Client: The target is an antitoxin VbhA domain-containing protein from Alphaproteobacteria: MPKSVYDRGLLKPADIAKLQRVFDEACRRREASPDSAEAREIALNLLALHNAGMIEEDMLMEAVGFRRLEPKSA

The starting antibody Fv is: VH: QVQLQQSGPELVRPGASVKISCKASGYDFTEYLMNWVKQRPGQGLEWIGWIITASGNTKYNEKFKGKATLTVDKSSSTAFMQLSSLTSEDSAVYFCATQSLYGIDYWGQGTTVTVSS VL: DIVMTQAAFSNPVTLGTSASISCRSSKSLLSSNGDSLLYWYLQRPGQSPQLLIYRASNRASGVPDRFSGSGSGTDFALRISRVEAEDVGVYYCGQTLQLPLTFGTGTKLELK

Predicted structure:
Amino acid sequence: MPKSVYDRGLLKPADIAKLQRVFDEACRRREASPDSAEAREIALNLLALHNAGMIEEDMLMEAVGFRRLEPKSA
Amino acid sequence: QVQLQQSGPELVRPGASVKISCKASGYDFTEYLMNWVKQRPGQGLEWIGWIITASGNTKYNEKFKGKATLTVDKSSSTAFMQLSSLTSEDSAVYFCATQSLYGIDYWGQGTTVTVSS
Amino acid sequence: DIVMTQAAFSNPVTLGTSASISCRSSKSLLSSNGDSLLYWYLQRPGQSPQLLIYRASNRASGVPDRFSGSGSGTDFALRISRVEAEDVGVYYCGQTLQLPLTFGTGTKLELK
């Protein structure tokens, strides 16, 4: 990860813990393993939301926590 | 120098669709989400939604679900908003705007959409 | 939705004097981190909005120190000391505590 993403705002230990909690719960809701492409997408979304100053854990969860709809014909 | 350059004004008929572009420069496009905001003449600002440019993930104000569709082209650093089934209520100035830890801080110049019968 | 309330007009002001613009939210904007997630924007005639104040009291980069924000929770104010002609426009407050993001209806600053 580029350090410039983290350096654009103060990333405190409490912020890291919050992002980790939201990431874990979002993965659980979407049934995504931590090594999956979907988990990587959740992480990217959370970093962008953090960079946008989204502080509230419930707001972060609302933004990334959707249960995935089944794909139509793949 | 951060810049958001929006496409030019649109004059359209009721029932049509329009697609507004917002080209970003001067920052890493994928590091920040893009908001879209509506302003009717003499009215305030309404948040339409945002798109997370890195993933294409979107959130919409419930009021605009089915009206607005947000997309991005990462290779051209451009965000798009499509408005469908246009009515006179959709006549407005539309802005794209970045959001950072310091709020909604850089705004495009606005795109005027005029829906006339 | 969080409703942001502003008066449509400020009291007209003379150049070089101060002005104050109020904003009230229907719910507390106090976040779990202790910040009030309230933002002030200025839209000058014919221009796009410009961020002035973030998190109630912090000036955005490049904003003159004659602009200051105050308040917490539900009641907020933007103060402009030594008003200049370029300060004429519509001032909006906005919140990022919850979705949908919402703005006040705007307060027009007028000169006498």
């Amino acid at each position: 990860m580029p350090k410039s993403v983290y350096d654009r705002g103060l990333l405190k230990p409490a912020d890291i813990a919050k992002l980790q909690r939201v990431f874990d719960e979002a993965c659980r809701r979407r049934e995504a393993s931590p090594d999956s492409a979907e988990a990587r997408e959740i992480a990217l979304n959370l970093l962008a939301l953090h960079n946008a100053g989204m502080i509230e854990e419930d707001m972060l969860m609302e933004a990334v926590g959707f249960r995935r709809l089944e794909p139509k014909s793949a | 120098q951060v810049q958001l350059q929006q496409s030019g004004p649109e004059l359209v008929r009721p029932g049509a669709s329009v697609k507004i572009s917002c080209k970003a420069s001067g920052y890493d496009f994928t590091e920040y989400l893009m908001n879209w905001v509506k302003q009717r003449p003499g009215q305030g600002l309404e948040w339409i939604g945002w798109i997370i440019t890195a993933s294409g993930n979107t959130k919409y104000n419930e009021k605009f679900k089915g009206k607005a569709t947000l997309t991005v082209d990462k290779s051209s650093s451009t965000a798009f908003m499509q408005l469908s089934s246009l009515t006179s209520e959709d006549s407005a100035v539309y802005f794209c705007a970045t959001q950072s830890l310091y709020g909604i801080d850089y705004w495009g110049q606005g795109t005027t959409v005029t829906v006339s019968s | 939705d969080i409703v942001m309330t502003q008066a449509a007009f400020s009291n007209p002001v003379t150049l070089g004097t101060s002005a104050s613009i109020s904003c009230r939210s229907s719910k507390s904007l106090l976040s779990s981190n202790g910040d009030s997630l309230l933002y002030w924007y200025l839209q000058r005639p014919g221009q796009s909005p410009q961020l002035l104040i973030y998190r109630a009291s912090n000036r955005a980069s490049g904003v003159p120190d004659r602009f200051s924000g105050s308040g917490s929770g539900t009641d907020f104010a933007l103060r402009i000391s030594r008003v200049e002609a370029e300060d004429v426009g519509v001032y909006y407050c906005g919140q990022t505590l919850q979705l949908p993001l919402t703005f006040g209806t705007g307060t027009k600053l007028e000169l006498k």

Where do they meet?

Consultant: On a mostly helical surface. Numbering is sequential along each chain; antibody residues carry VH or VL, and all others are the target's. VH Leu33, VH Trp50 and VH Ile52 surround Leu49, while VH loops hydrogen-bond to Asn45, Asn51 and Ala52. VL covers the loop residues Ile55 and Glu56 and reaches Met59 and Glu62. All structures and effects here are computed predictions, judged at the interface, rather than measurements.

Client: VH Ile52 rests against Asn45 and Leu49, and VH Ser55 hydrogen-bonds to Asn45. What do VH Ile52Tyr and VH Ser55Lys do?

Consultant: They are predicted to impair binding, so the starting design remains the baseline, the best so far on which each edit is made. No reliable pose emerges. Two larger side chains may crowd the helix around Asn45, but their effects cannot be separated.

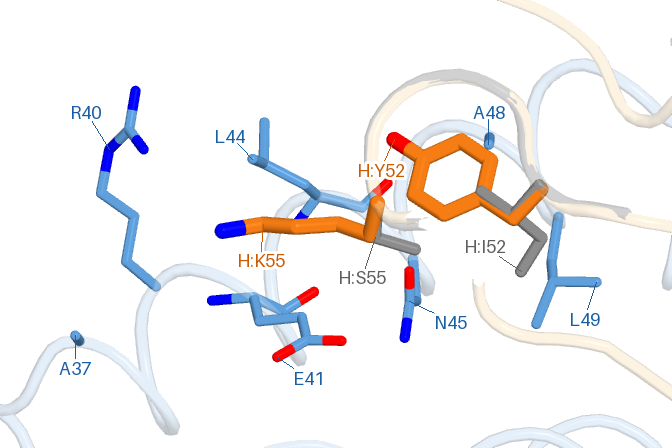
VH Ile52Tyr and VH Ser55Lys overlaid on the earlier pose near Glu41, Asn45 and Leu49, with old side chains gray, new ones orange and target residues blue. Dashes in these pictures mark polar contacts in a single prediction; the text follows the consensus of the predictions, so the two can differ.

Client: VL Ser31 just grazes Ile55 and Glu56. What about VL Ser31Lys?

Consultant: This edit is predicted to impair binding and is dropped. Lysine could in principle pair with Glu56, but there is no dependable pose to support that or explain the loss.

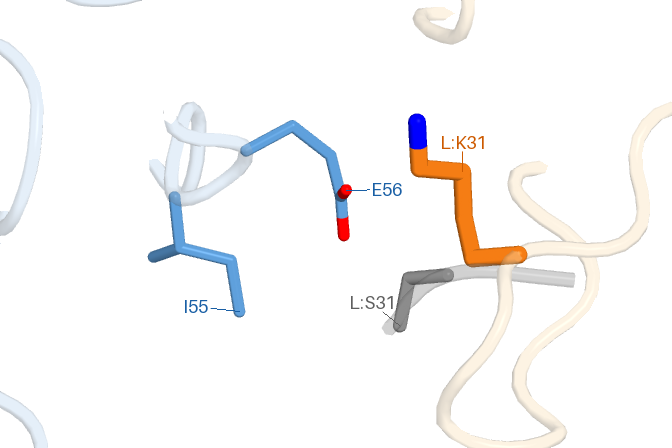
VL Ser31Lys beside Ile55 and Glu56.

Client: VH Asn57 touches Asn45, while VH Leu101 leans on Asn51 and shares a backbone hydrogen bond with it. How do VH Asn57Ser and VH Leu101Ser fare?

Consultant: They are predicted to improve binding and become the baseline. VH Ser57 hydrogen-bonds to Glu41 and Asn45, VH Ser101 keeps the backbone bond, and VL Ser31 settles against Ile55. A short hydroxyl side chain probably suits that polar stretch of helix, though neither edit is tested alone.

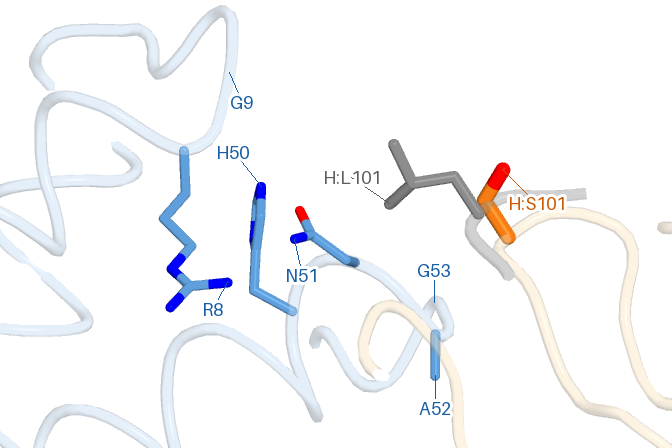
VH Leu101Ser near Arg8, Asn51 and Ala52.

Client: And VH Ser100Val, where the serine lightly brushes Asn51, Ala52 and Gly53?

Consultant: It is predicted to impair binding severely, so serine stays. The pose is uncertain, but a branched, nonpolar residue might disturb the loop, whose neighbouring residues bond to the target's backbone.

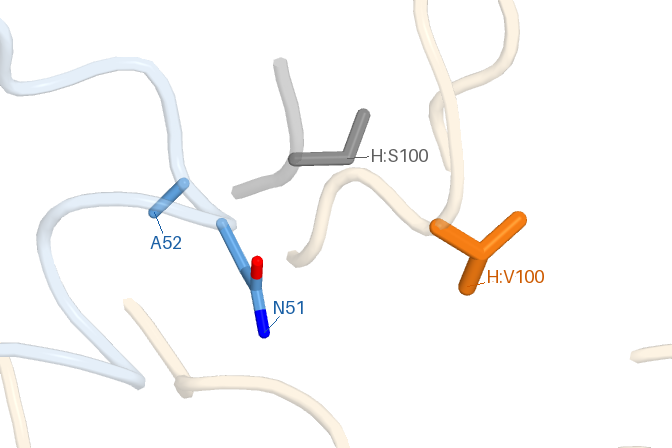
VH Ser100Val overlaid on the earlier pose beside Asn51 and Ala52.

Client: Suppose that same serine is changed by VH Ser100Gly, while VH Ser55Glu replaces a hydrogen-bond partner of Asn45?

Consultant: Predicted binding is again greatly impaired, with no trustworthy pose, and neither edit is kept. Glutamate may be repelled by Glu41, and glycine may loosen the loop; either could be responsible.

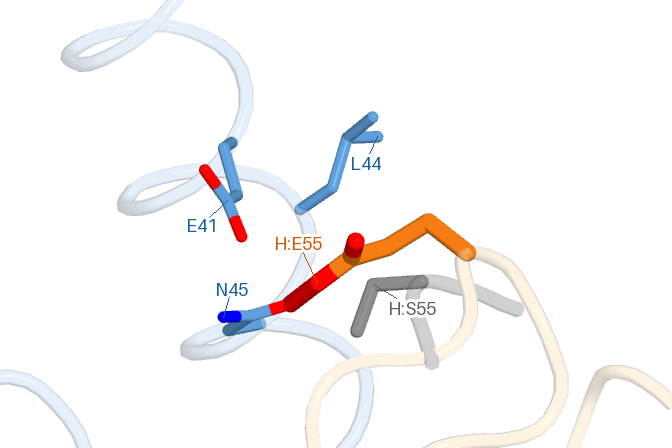
VH Ser55Glu near Glu41, Leu44 and Asn45.

Client: VL Ser31 now lies against Ile55, and VL Ser36 has no lasting target contact. What comes of VL Ser31Ala with VL Ser36Asn?

Consultant: The pair is predicted to improve binding and carries forward. VL Ala31 still meets Ile55, VL Asn36 stays off the target, and VH Trp50 loses Met59. A methyl group may suit the nonpolar Ile55 better than a hydroxyl, but the contacts do not settle the cause.

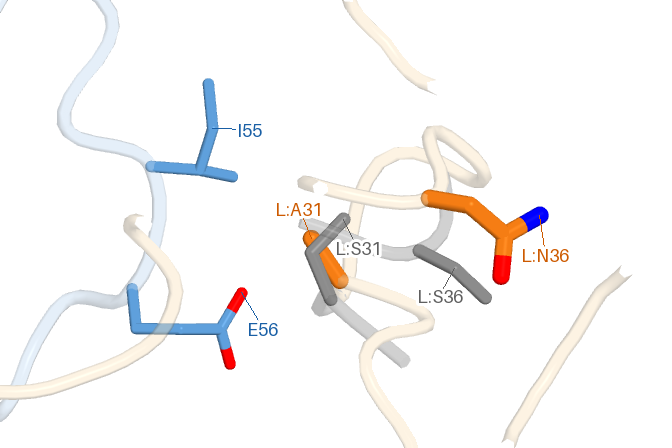
VL Ser31Ala and VL Ser36Asn with Ile55 and Glu56.

Client: What about VH Ala54Leu and VH Ser55Thr? The alanine touches Leu44, and the serine bonds to Asn45.

Consultant: Together they improve predicted binding, giving a new baseline. VH Leu54 stays on Leu44, while VH Thr55 keeps the hydrogen bond and nestles against Glu41, Leu44 and Asn45. VH Gln99 loses its packing against Ala52. The added carbon plausibly covers more of the helix without sacrificing the hydroxyl.

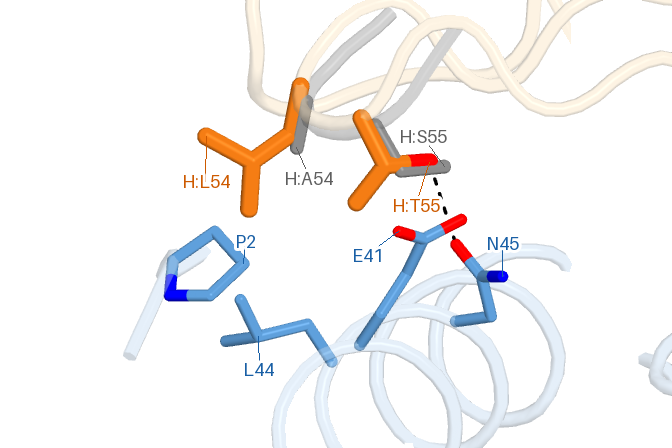
VH Ala54Leu and VH Ser55Thr beside Glu41, Leu44 and Asn45.

Client: VH Ile52 sits on Asn45 and Leu49, and VL Asn33 on Ile55. How does a design with VH Ile52Met and VL Asn33Leu compare?

Consultant: Those edits are predicted to impair binding sharply and are discarded. No convincing pose shows why. Both new residues are hydrophobic, so a nonpolar neighbour is apparently not enough, and shape may matter too.

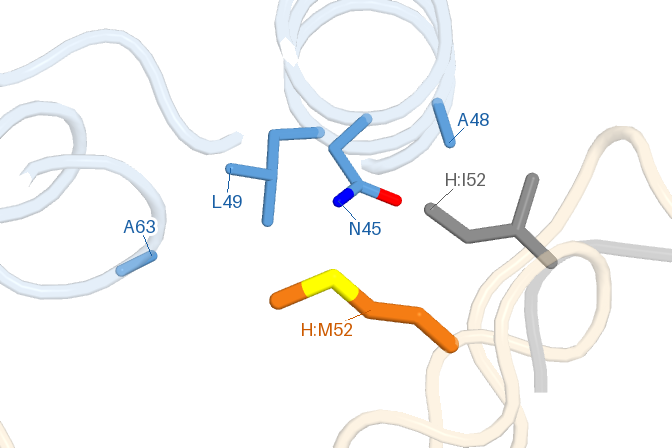
VH Ile52Met among Asn45, Ala48, Leu49 and Ala63.

Client: And VH Ile52Asp alone, at that same contact with Asn45 and Leu49?

Consultant: It too is predicted to impair binding greatly, so isoleucine stays. The antibody adopts a different pose, in which VH Asp52 forms a salt bridge with Arg29. Burying a charge against Leu49 is probably costly, and a salt bridge elsewhere need not make up for the original fit.

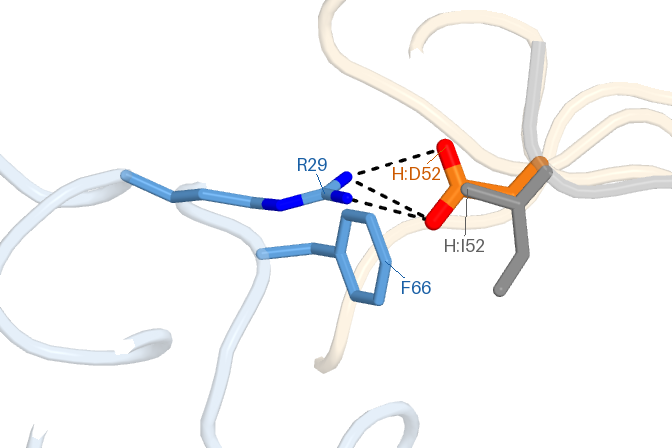
VH Ile52Asp near Arg29 and Phe66, with the earlier antibody overlaid on the new pose.

Client: VH Tyr102 skims Tyr6 and Asp7, and VL Leu97 lies along Glu56. What follows from VH Tyr102Pro with VL Leu97Lys?

Consultant: The prediction is impaired binding, and the baseline stands. VL Lys97 touches Glu56 without forming a salt bridge. The pose shifts, VL Thr96 gains Met54, and VL Ala31 loses Ile55. That rearrangement may cost more than it returns.

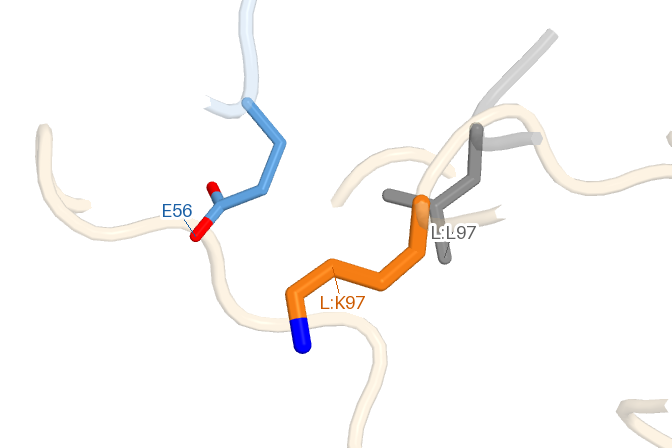
VL Leu97Lys beside Glu56.

Client: VL Leu101 only just reaches Met59. What does VL Leu101Val do?

Consultant: It is predicted to impair binding and is set aside. Valine makes no consistent contact with the target, probably because it is too short to reach Met59.

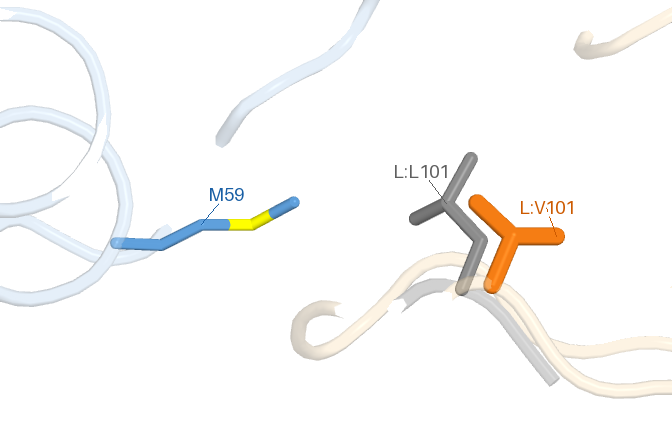
VL Leu101Val near Met59.

Client: How about VH Leu33Asn and VH Tyr102Gln? The leucine presses on Leu49 and Ala52, and the tyrosine grazes Tyr6 and Asp7.

Consultant: They heavily impair predicted binding, and neither is retained. Without a reliable pose, I can only infer that a polar amide is a poor substitute for leucine on that hydrophobic patch. The other edit may contribute.

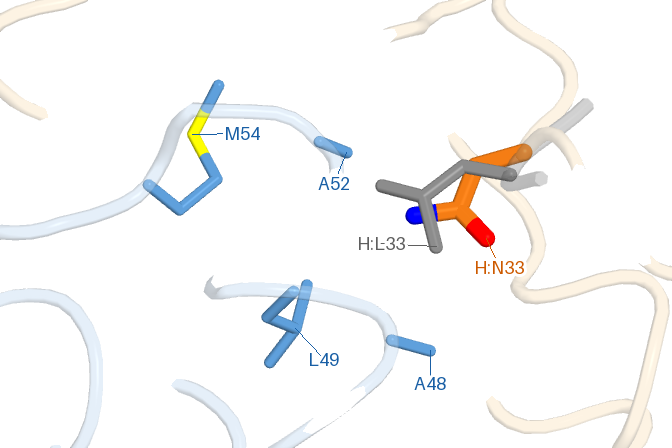
VH Leu33Asn near Ala48, Leu49, Ala52 and Met54.

Client: VH Glu31 now has only a glancing contact with Lys3, and VL Asn33 rests on Ile55. What happens with VH Glu31Pro and VL Asn33Gly?

Consultant: Binding is predicted to be strongly impaired, so the baseline holds. The pose shifts, VH Pro31 brushes Ala48 and Asn51, and VL Gly33 lets go of Ile55. Losing that contact may matter, as may altered backbone flexibility in either loop.

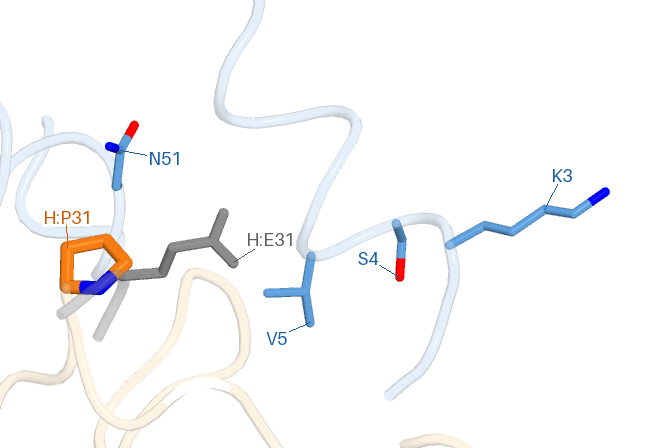
VH Glu31Pro near Lys3, Ser4, Val5 and Asn51.

Client: VL Leu37 touches Ile55, and VL Leu99 touches Met59, Glu62 and Ala63. What about VL Leu37Met with VL Leu99Phe?

Consultant: This pair is predicted to improve binding and joins the baseline. Both keep their partners as the pose shifts. VH Lys59 trades its hydrogen bond to the Glu62 backbone for a salt bridge with that residue, and VH Thr55 loses Leu44. Fuller hydrophobic packing or the new charge pair could explain the gain, which belongs to the edits jointly.

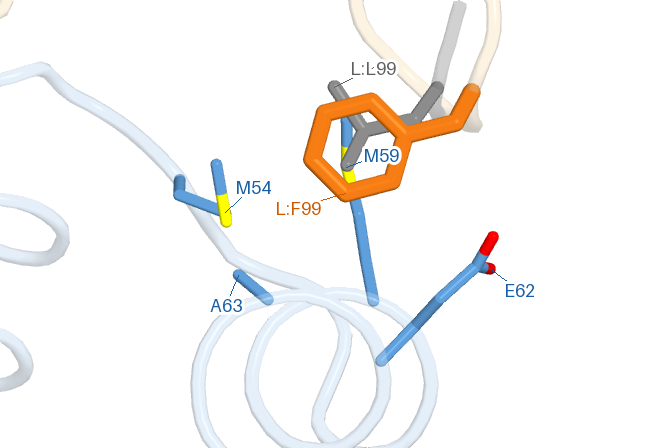
VL Leu99Phe among Met54, Met59, Glu62 and Ala63.

Client: VL Leu101 still only grazes Met59. How does VL Leu101Tyr fare?

Consultant: It improves predicted binding and is kept. Tyrosine lightly touches both Met54 and Met59, while VH Trp50 gains Ala63 and VH Gln99 again lies against Ala52. Taken with the valine result, this suggests that reach matters here, perhaps by helping neighbouring residues settle.

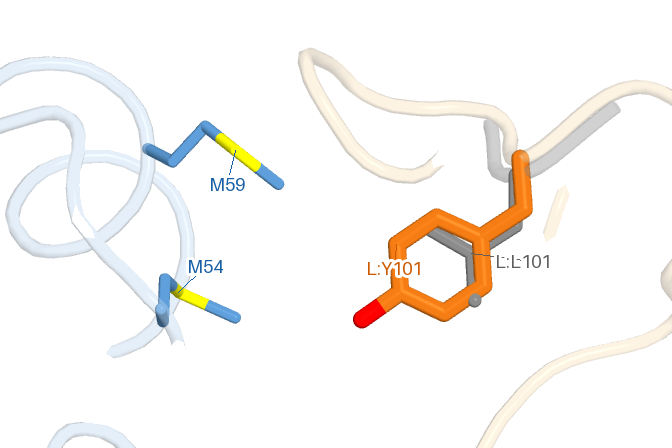
VL Leu101Tyr beside Met54 and Met59.

Client: VH Tyr102 has no persistent target contact in this baseline. What does VH Tyr102Pro do by itself?

Consultant: Predicted binding is essentially unchanged, so tyrosine stays. Proline also remains off the target, although VH Thr55 regains Leu44 and VL Arg55 hydrogen-bonds to the Gly53 backbone. This points toward VL Leu97Lys as the cause of the earlier paired loss, though the baseline has since changed.

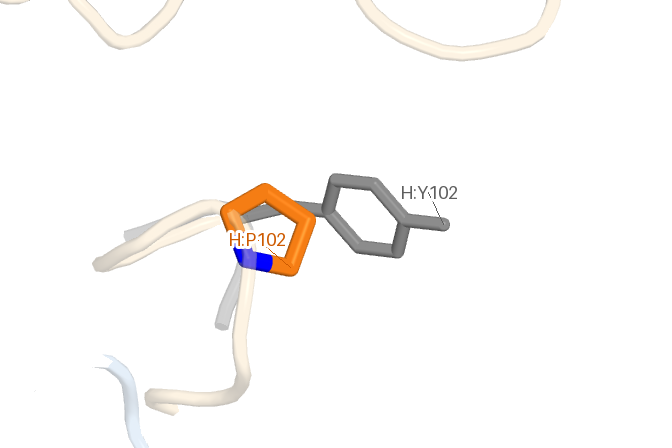
VH Tyr102Pro, with no target residue near enough to show.

Client: And VH Glu31Asp with VH Ile104Met, where neither old residue steadily touches the target?

Consultant: They leave predicted binding about the same and are not adopted. VH Asp31 just reaches Arg8, and VH Met104 stays clear of the target. These conservative edits probably lie too far toward the margin to matter.

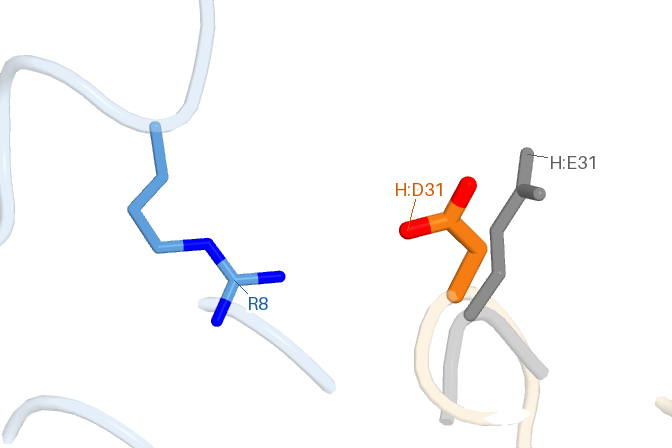
VH Glu31Asp near Arg8.

Client: VH Ser100 brushes Asn51, Ala52 and Gly53, and VL Ala31 meets Ile55. What about VH Ser100Ile with VL Ala31Ile?

Consultant: They are predicted to impair binding severely and are dropped. VL Ile31 touches Ile55 and Glu56, and VH Glu31 gains bonds to Arg8 and Asn51. However, VH Ile100 loses steady contact, VH Ser101 loses its backbone bond to Asn51, and packing disappears between VL Asn33 and Ile55 and between VH Lys59 and Glu62. As with valine, branching at VH position 100 may distort the loop, though the VL edit could share the blame.

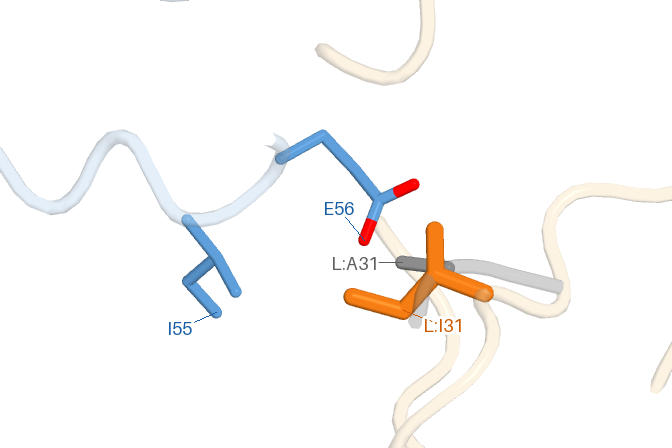
VL Ala31Ile beside Ile55 and Glu56.

Client: Which design is best overall?

Consultant: The baseline carrying VH Ala54Leu, VH Ser55Thr, VH Asn57Ser, VH Leu101Ser, VL Ser31Ala, VL Ser36Asn, VL Leu37Met, VL Leu99Phe and VL Leu101Tyr. Together these are predicted to improve binding greatly over the start, with a confidently modelled interface.

Its sequence is: VH: QVQLQQSGPELVRPGASVKISCKASGYDFTEYLMNWVKQRPGQGLEWIGWIITLTGSTKYNEKFKGKATLTVDKSSSTAFMQLSSLTSEDSAVYFCATQSSYGIDYWGQGTTVTVSS VL: DIVMTQAAFSNPVTLGTSASISCRSSKSLLASNGDNMLYWYLQRPGQSPQLLIYRASNRASGVPDRFSGSGSGTDFALRISRVEAEDVGVYYCGQTLQFPYTFGTGTKLELK

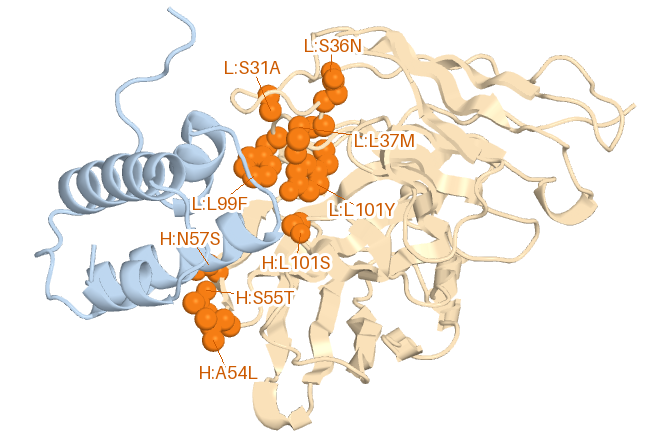
The whole final complex, with the target pale blue, the antibody pale orange and side chains that differ from the start as orange spheres.

Client: What does this target want from a binder?

Consultant: The predictions favor a hydrophobic centre, with VH Leu33, VH Trp50 and VH Ile52 around Leu49. Beside it, they favor VH Leu54 on Leu44 and small hydroxyl residues, VH Thr55 and VH Ser57, bonding to Asn45. VH Gln99 and VH Ser101 hold the backbone of Ala52 and Asn51, and VH Ser100 between them is best left alone.

In VL, they favor VL Ala31, VL Asn33 and VL Met37 around Ile55, with VL Ser32 and VL Leu97 at Glu56. The aromatic VL Phe99 and VL Tyr101 face Met54 and Met59, while VH Lys59 pairs with Glu62. Several of these preferences rest on paired edits.

The clearest things to avoid, from single edits, are a negative charge at VH 52, a branched nonpolar residue at VH 100, lysine at VL 31 and a shorter side chain at VL 101. Overall, the predictions favor close fit and preserved hydrogen bonds at Asn45 and Asn51 over adding a charge simply because its opposite is nearby.